# A nanobody against a SnoaL-like domain: review of the interface

A tyrosine on a helix of the target, a SnoaL-like domain-containing protein from Actinomycetes, marked the site where the starting nanobody was placed. Charged side chains lay along the same helical stretch, with a strand and a leucine-bearing loop close by.

Target sequence: MTAVSRNLNAAFAAGNAEAAARLFSAGAVFEDLTLRTTIQGRAAIGRYLGRALRELPYGTGASVRHVVGGEQGGGYEWKADGHTVPRGVVALELGKAGEITRLTTTWDGGLMDEGVLSSPAALSFDR

Starting nanobody sequence: EVQLVESGGGLVQAGGSLRLSCVASGITSLGAAMAWYRQPPGNERDWVATIVFEFTNYADSVKGRFTVSRDNAKNTLYLQMNSLEPEDTATYYCWDFRRRIWGQGTLVTVSS

In silico complex, binder last:
């Protein structure tokens, strides 16, 4: 978990969609619960992130906190003090080689009291 | 100062259609991720549709009837509403996820 979280955050912070995409398995899923958007497949994730890292708050300029989990996955928090979207949460499911098979994220959009968040049936993996 | 301004609301009979517009001012473009929400009288604000780049998603209650789209040249977000029902009566708001700003709202009233 710690190495994957560092590598993912470093790629996001650098705006490096290619480096980020290489962390995913070929059939991986990227799900954003704030936007209610699901992207399937490493190639599609790479194209999405190539635009999204410039336009959306996936932890650019952020510090990683509260990393928990093990070989099968886990989660972490990121904070970007002074940004319009100051924090978010990432949950990861990992394959046996440490590749990301699923990423589920939500971020602080200030929208919880307006019903913006999607159904809890979204693909998080709590233990 | 960035502002979102909705328009196109009004009174329409059930089965009718309306197209709502949301125009951004004070900036060069709409955000990459935009949404429509609605607030029925006396109720909480409900999610209607999201558009992120070319990806769209809809609430089950409007799927097949409503279409979200955008025209980047005009900095305008659209909501095409067809087969309107009285339950669609609400104030409709556009939302910019990255900037975390709402529009002022436009009222849609669907009479039976």

All structures here were predicted, and every verdict on binding was computed from their interfaces rather than measured. Residues are numbered sequentially along each chain, not by an antibody scheme.

In the starting model, that tyrosine, target Tyr48, met Phe53 and Phe55 of the binder's CDR2. Binder Ala33, Val52 and Phe97 gathered around target Leu35, while CDR3 reached target Glu55 through Arg98 and the region of target Gly109 through Arg100. Each variant was made from and compared with the reference, the best design up to that point.

## Position 100 in CDR3

Arg100Asp was predicted to diminish binding, and the starting design stayed the reference. The binder's arginine had hydrogen-bonded to the backbone of target Thr84 and rested against Thr84, Gly109 and Gly110. The variant could not be placed with confidence, so its contacts were unknown. Aspartate is much shorter and its side chain cannot donate a hydrogen bond, which may have made it a poor partner for this stretch of backbone.

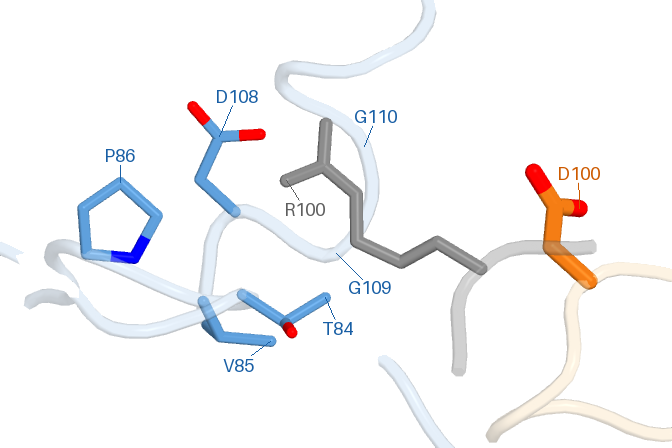
Arg100Asp is shown near target Thr84, Gly109 and Gly110, with the old side chain in gray, the new one in orange and the target's residues in blue. In every panel, a dashed line is a polar contact in that particular model; some don't hold up in repeat predictions, and the text doesn't count them.

## The CDR2 phenylalanines and the target helix

Phe53Asp was computed to be unfavorable and was dropped. The binder's ring had lain across target Tyr48, Arg51, Ala52 and Glu55, whereas the aspartate variant had no reliable pose. Although an acid could in principle pair with Arg51, it would cover little nonpolar surface and sit near the like charge of Glu55.

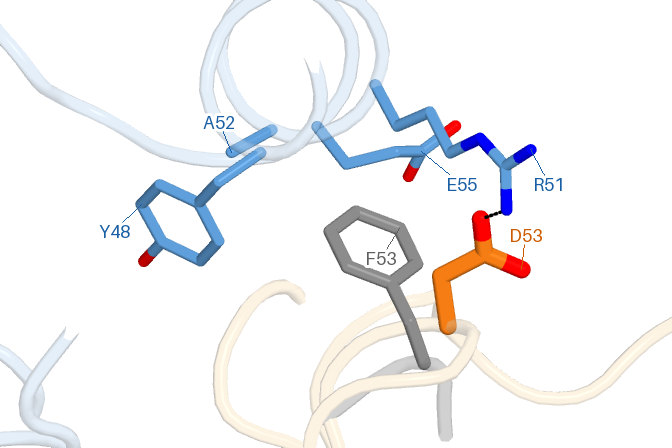
Phe53Asp is shown with target Tyr48, Arg51, Ala52 and Glu55.

With Phe53Ala + Phe55Met, the modelled interaction got weaker, leaving the reference unchanged. Binder Phe53 had covered the helix, and Phe55 had spanned target Ile39 and Tyr48. No trustworthy pose emerged for the variant. Removing both rings probably left Tyr48 poorly covered, but the cost could not be assigned to either mutation alone.

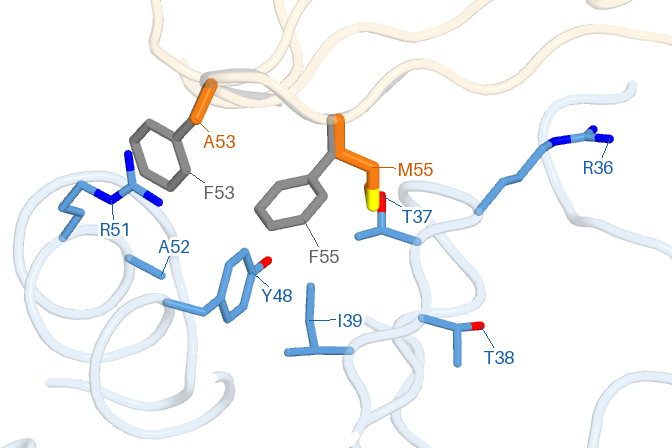
Phe53Ala + Phe55Met is laid onto the earlier design's pose, beside target Ile39, Tyr48, Arg51 and Ala52.

## CDR3 and the target backbone around Gly109

Arg100His was predicted to boost binding, and this variant became the reference. The binder gave up arginine's hydrogen bond to the backbone of target Thr84 but stayed in contact with Thr84, Gly109 and Gly110. The histidine also touched target Val85 and formed hydrogen bonds to the backbone of Asp108, Gly109 and Gly110. A compact ring able to donate and accept hydrogen bonds plausibly suited the backbone that the glycines left accessible, at least in this pose.

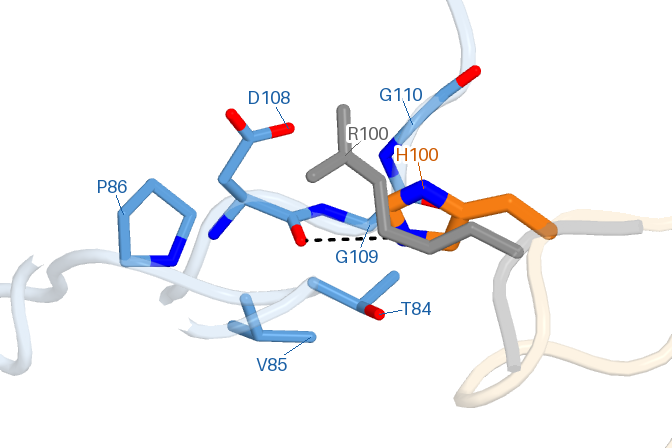
Arg100His is shown among target Thr84, Val85, Asp108, Gly109 and Gly110.

## CDR2 and CDR3 along the strand and helix

Phe55Glu made the modelled interaction much weaker and was not kept. In the reference, binder Phe55 sat against target Thr37, Ile39 and Tyr48, where strand and helix met. The variant's placement was uncertain, but a carboxylate would likely pay heavily for shedding its water on such a largely nonpolar patch.

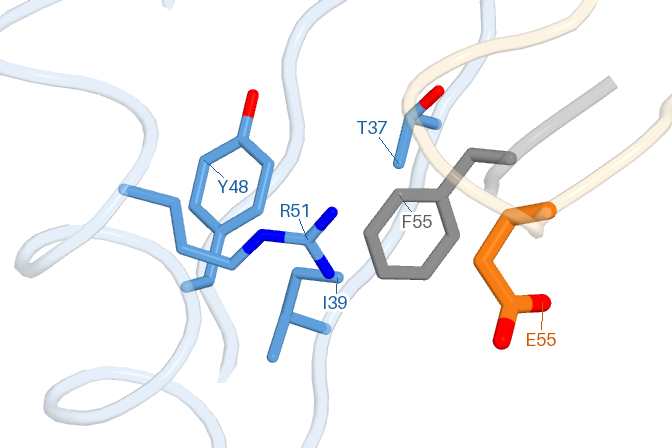
Phe55Glu is shown beside target Thr37, Ile39 and Tyr48.

Arg98Gly was computed to be unfavorable, so the reference kept its arginine. That binder residue had leaned on target Glu55 and hydrogen-bonded to its backbone. The glycine variant gave no dependable pose. Losing the side chain presumably removed those contacts, and it may also have made CDR3 more flexible.

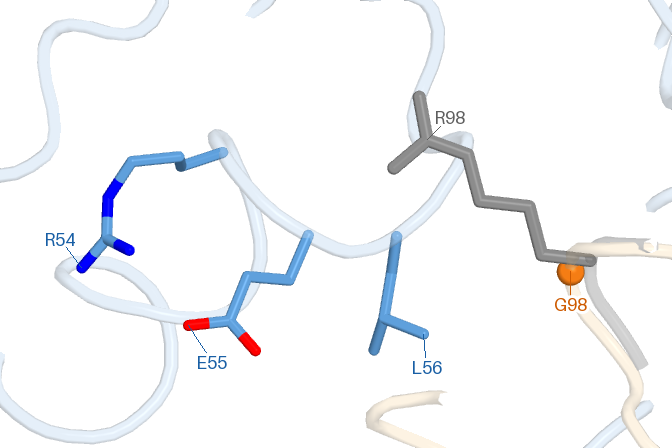
Arg98Gly is shown next to target Arg54, Glu55 and Leu56.

Phe53Trp was predicted to diminish binding sharply and was discarded. Binder Phe53 contacted target Tyr48, Arg51 and Ala52 in this reference, and the tryptophan variant could not be positioned reliably. Aromatic character alone was apparently insufficient, perhaps because the larger indole did not fit against the helix.

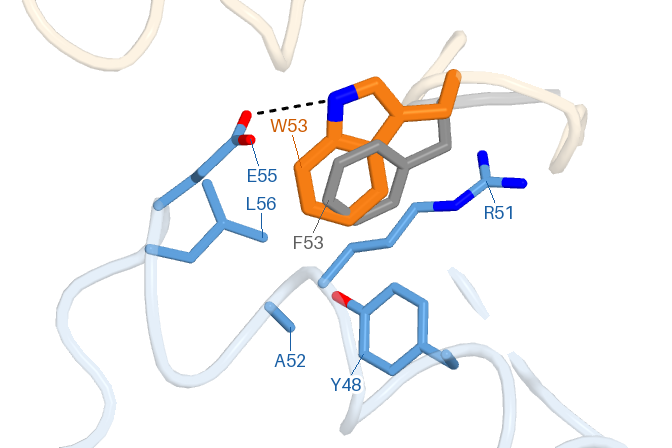
Phe53Trp is shown with target Tyr48, Arg51, Ala52, Glu55 and Leu56.

For Asn57Trp, the computed effect was strongly unfavorable, and the reference stood. Asn57, in the binder's CDR2, had made a hydrogen bond to the backbone of target Arg36, and no convincing pose was found with tryptophan in its place. A small amide can approach a strand closely, whereas a bulky ring may have both broken that bond and crowded the strand.

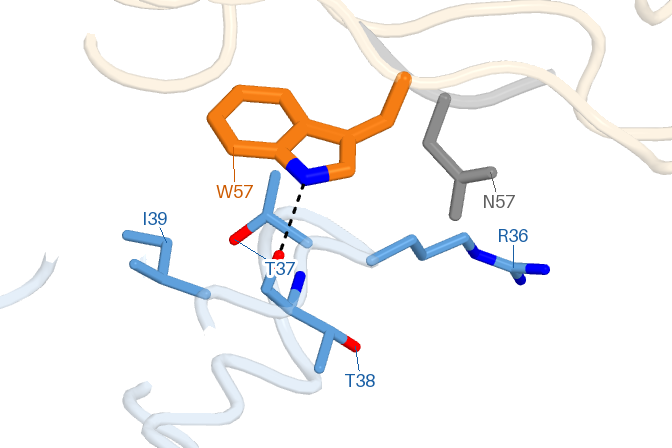
Asn57Trp is shown alongside target Arg36, Thr37, Thr38 and Ile39.

The modelled interaction got far weaker with Phe53Leu, which was set aside. The variant lacked a reliable pose, so it was unclear whether any of the binder ring's contacts with target Tyr48, Arg51 and Ala52 survived. Leucine is nonpolar but smaller and branched, which suggested that shape mattered here as well as hydrophobicity.

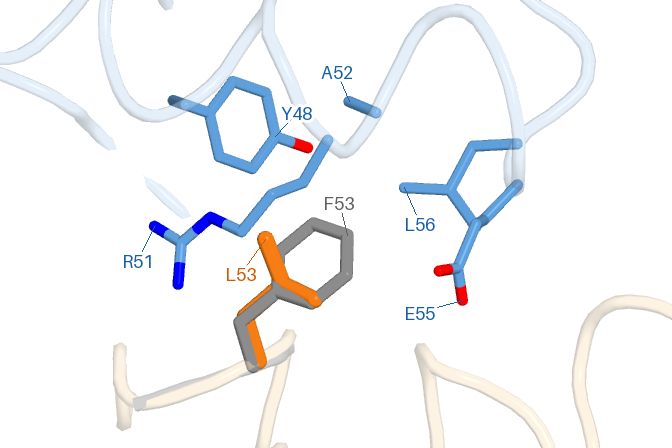
Phe53Leu is overlaid on the earlier design's pose, near target Tyr48, Arg51 and Ala52.

Phe53Asn was computed to be highly unfavorable and was also rejected. Where the binder's phenylalanine had covered target Tyr48, Arg51 and Ala52, no contacts could be confidently assigned to asparagine. Its amide is flat, but was probably too small and polar to stand in for a phenyl ring.

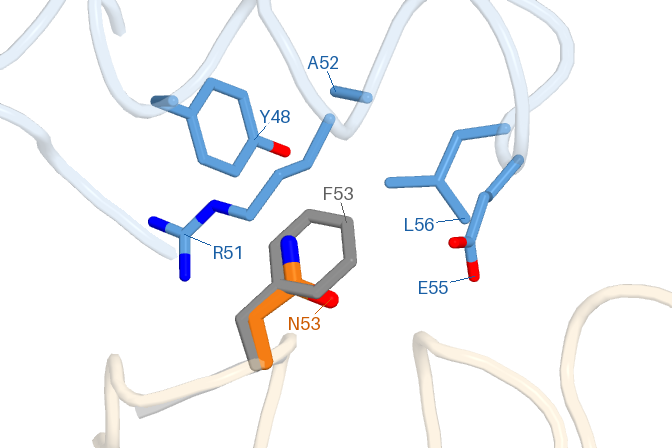
Phe53Asn is superimposed on the earlier design's pose, with target Tyr48, Arg51 and Ala52.

Arg98Leu made the modelled interaction stronger and joined His100 in the new reference. The binder's arginine had touched target Glu55 and bonded to its backbone, while leucine settled against target Pro57 and Trp107. Those rings offered a natural surface for a nonpolar side chain. Together with the glycine result, this suggested that the benefit came from new packing and not simply from removing a charge.

The pose also shifted. Binder Thr50 gained a hydrogen bond to the backbone of target Leu35, binder Phe53 reached target Leu56, and binder Glu54 moved its salt bridge from target Arg51 to Arg47. Binder Ala32 lost its packing against target Glu55, as did binder His100 against target Thr84. The predicted gain may therefore have reflected the whole rearrangement.

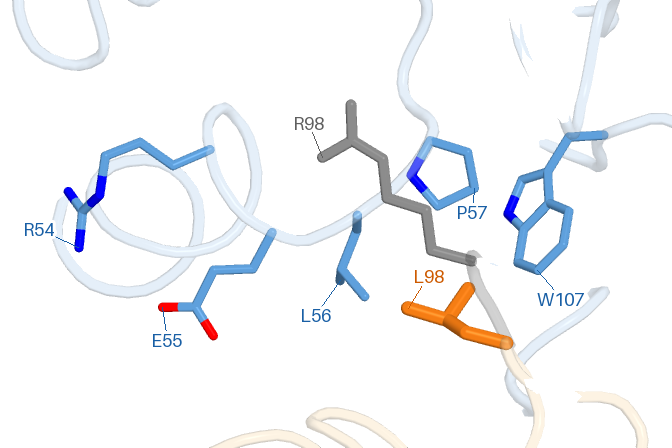
Arg98Leu is shown with target Glu55, Leu56, Pro57 and Trp107.

Phe53Ile was predicted to diminish binding and was not carried forward. Binder Phe53 by now touched target Tyr48, Arg51, Ala52, Glu55 and Leu56. Isoleucine held on to Tyr48, Arg51 and Ala52 but fell short of Glu55 and Leu56, and renewed contact between binder Ala32 and target Glu55 did not make up the difference. The phenyl ring seemed to provide a reach along the helix that the branched chain lacked.

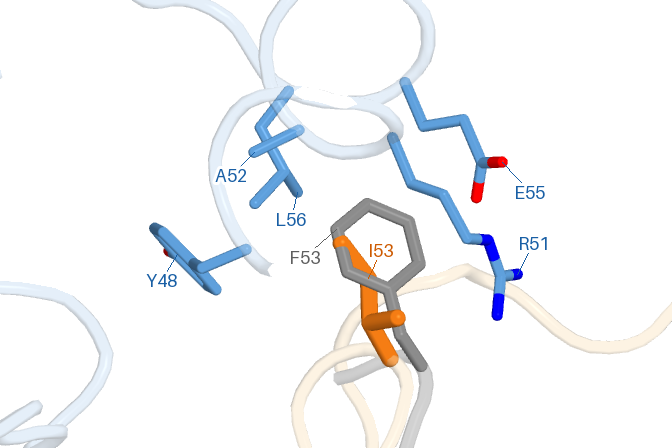
Phe53Ile is shown against target Tyr48, Arg51, Ala52, Glu55 and Leu56.

## CDR1 and the edge of CDR3

With Ala33Met, the modelled interaction got much weaker, and alanine was retained. Binder Ala33 had sat directly against target Leu35, and the methionine variant had no credible placement. Since other binder residues also surrounded Leu35, there may have been room for little more than a methyl group.

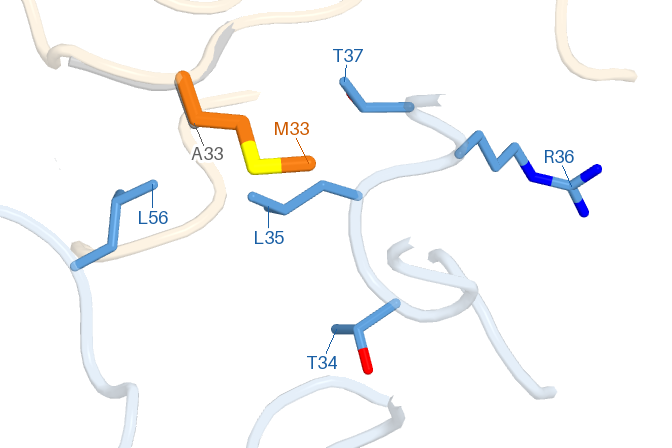
Ala33Met is laid onto the earlier design's pose, near target Thr34, Leu35 and Arg36.

Ala32Pro + His100Arg was computed to be favorable and became the reference, with Leu98 retained. Binder Ala32 had only grazed target Glu55 and Leu56, whereas proline packed against both and may also have stiffened CDR1. Binder His100 no longer had a consistent target contact in the Leu98 design, and the restored arginine merely brushed target Asp108. Histidine's earlier advantage may thus have depended on the earlier pose. Although the clearer contact change was at position 32, neither mutation was tested alone in this background, so the credit belonged to the pair.

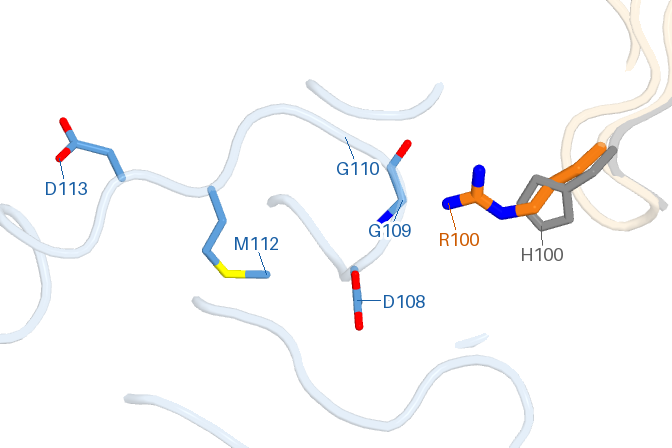
His100Arg is shown near target Asp108, Gly109 and Gly110.

## The strand and loops flanking the helix

Phe55Val was predicted to diminish binding greatly, so the reference held. Binder Phe55 had bridged target Ile39 and Tyr48, but valine reached only Ile39. Binder Asn57 also lost the hydrogen bond it made in this reference to the backbone of target Thr38, while binder Glu54 gained a salt bridge to target Arg51. Alongside the glutamate result, this implied that position 55 needed a nonpolar side chain large enough to span strand and helix.

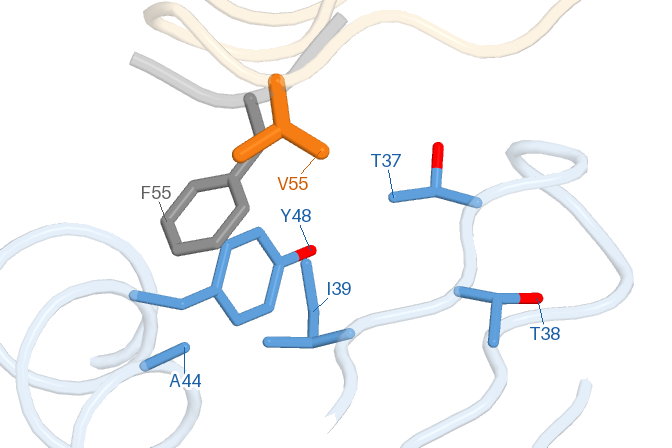
Phe55Val is shown with target Thr37, Thr38, Ile39 and Tyr48.

Thr50Val + Leu98Ile left the modelled interaction far weaker and was not adopted. Binder Thr50, in CDR2, had hydrogen-bonded to the backbone of target Leu35. Valine, similar in shape but without the hydroxyl, only skimmed Leu35 and Arg36. At binder position 98, isoleucine kept the contact with target Pro57 but exchanged Trp107 for Leu56.

Elsewhere, binder Val52 lost contact with target Tyr48, and binder Asn57 left target Thr37 and Thr38 to bond with the backbone of Arg36. Binder Arg100 regained its bond to the backbone of target Thr84. The missing hydroxyl and the lost Trp107 contact were both plausible causes, and this variant could not separate them.

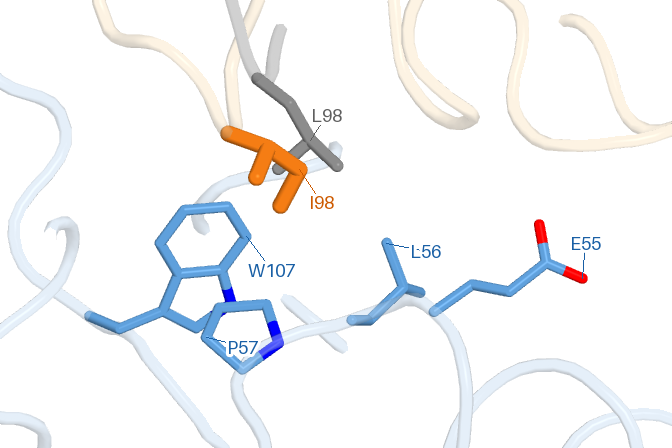
Leu98Ile is shown beside target Glu55, Leu56, Pro57 and Trp107.

## The interface as a whole

The best design was the starting nanobody with Ala32Pro + Arg98Leu, position 100 having returned to arginine. Its predicted binding was far stronger than that of the start, and its interface was modelled with confidence.

Final nanobody sequence: EVQLVESGGGLVQAGGSLRLSCVASGITSLGPAMAWYRQPPGNERDWVATIVFEFTNYADSVKGRFTVSRDNAKNTLYLQMNSLEPEDTATYYCWDFLRRIWGQGTLVTVSS

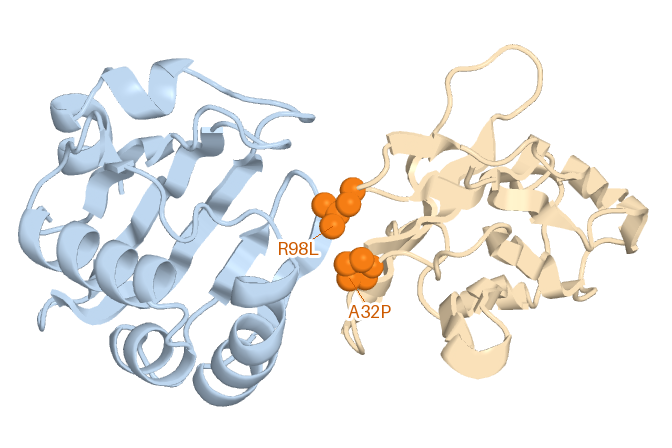
The final complex is shown with the target in pale blue, the binder in pale orange and the side chains that differ from the start as orange spheres.

The predictions favored phenylalanine at binder positions 53 and 55, the first lying along the target helix from Tyr48 to Leu56 and the second bridging Ile39 and Tyr48. They also favored leucine at binder position 98, against target Pro57 and Trp107. Proline at position 32 fitted against target Glu55 and Leu56, though it was only assessed together with the return of Arg100. Around target Leu35 and the adjoining strand, the preferred binder kept a small Ala33, nonpolar Val52 and Phe97, and compact polar residues, Thr50 and Asn57, bonded to the target backbone. Of these, only Ala33 and Asn57 were varied alone.

The predictions argued against acids at binder positions 53, 55 and 100, bulk at 33 and 57, and glycine at 98. Every replacement tried for either CDR2 phenylalanine was also disfavored, including the nonpolar ones. Overall, the models favored closely fitted nonpolar packing on this target, supported by hydrogen bonds to its backbone.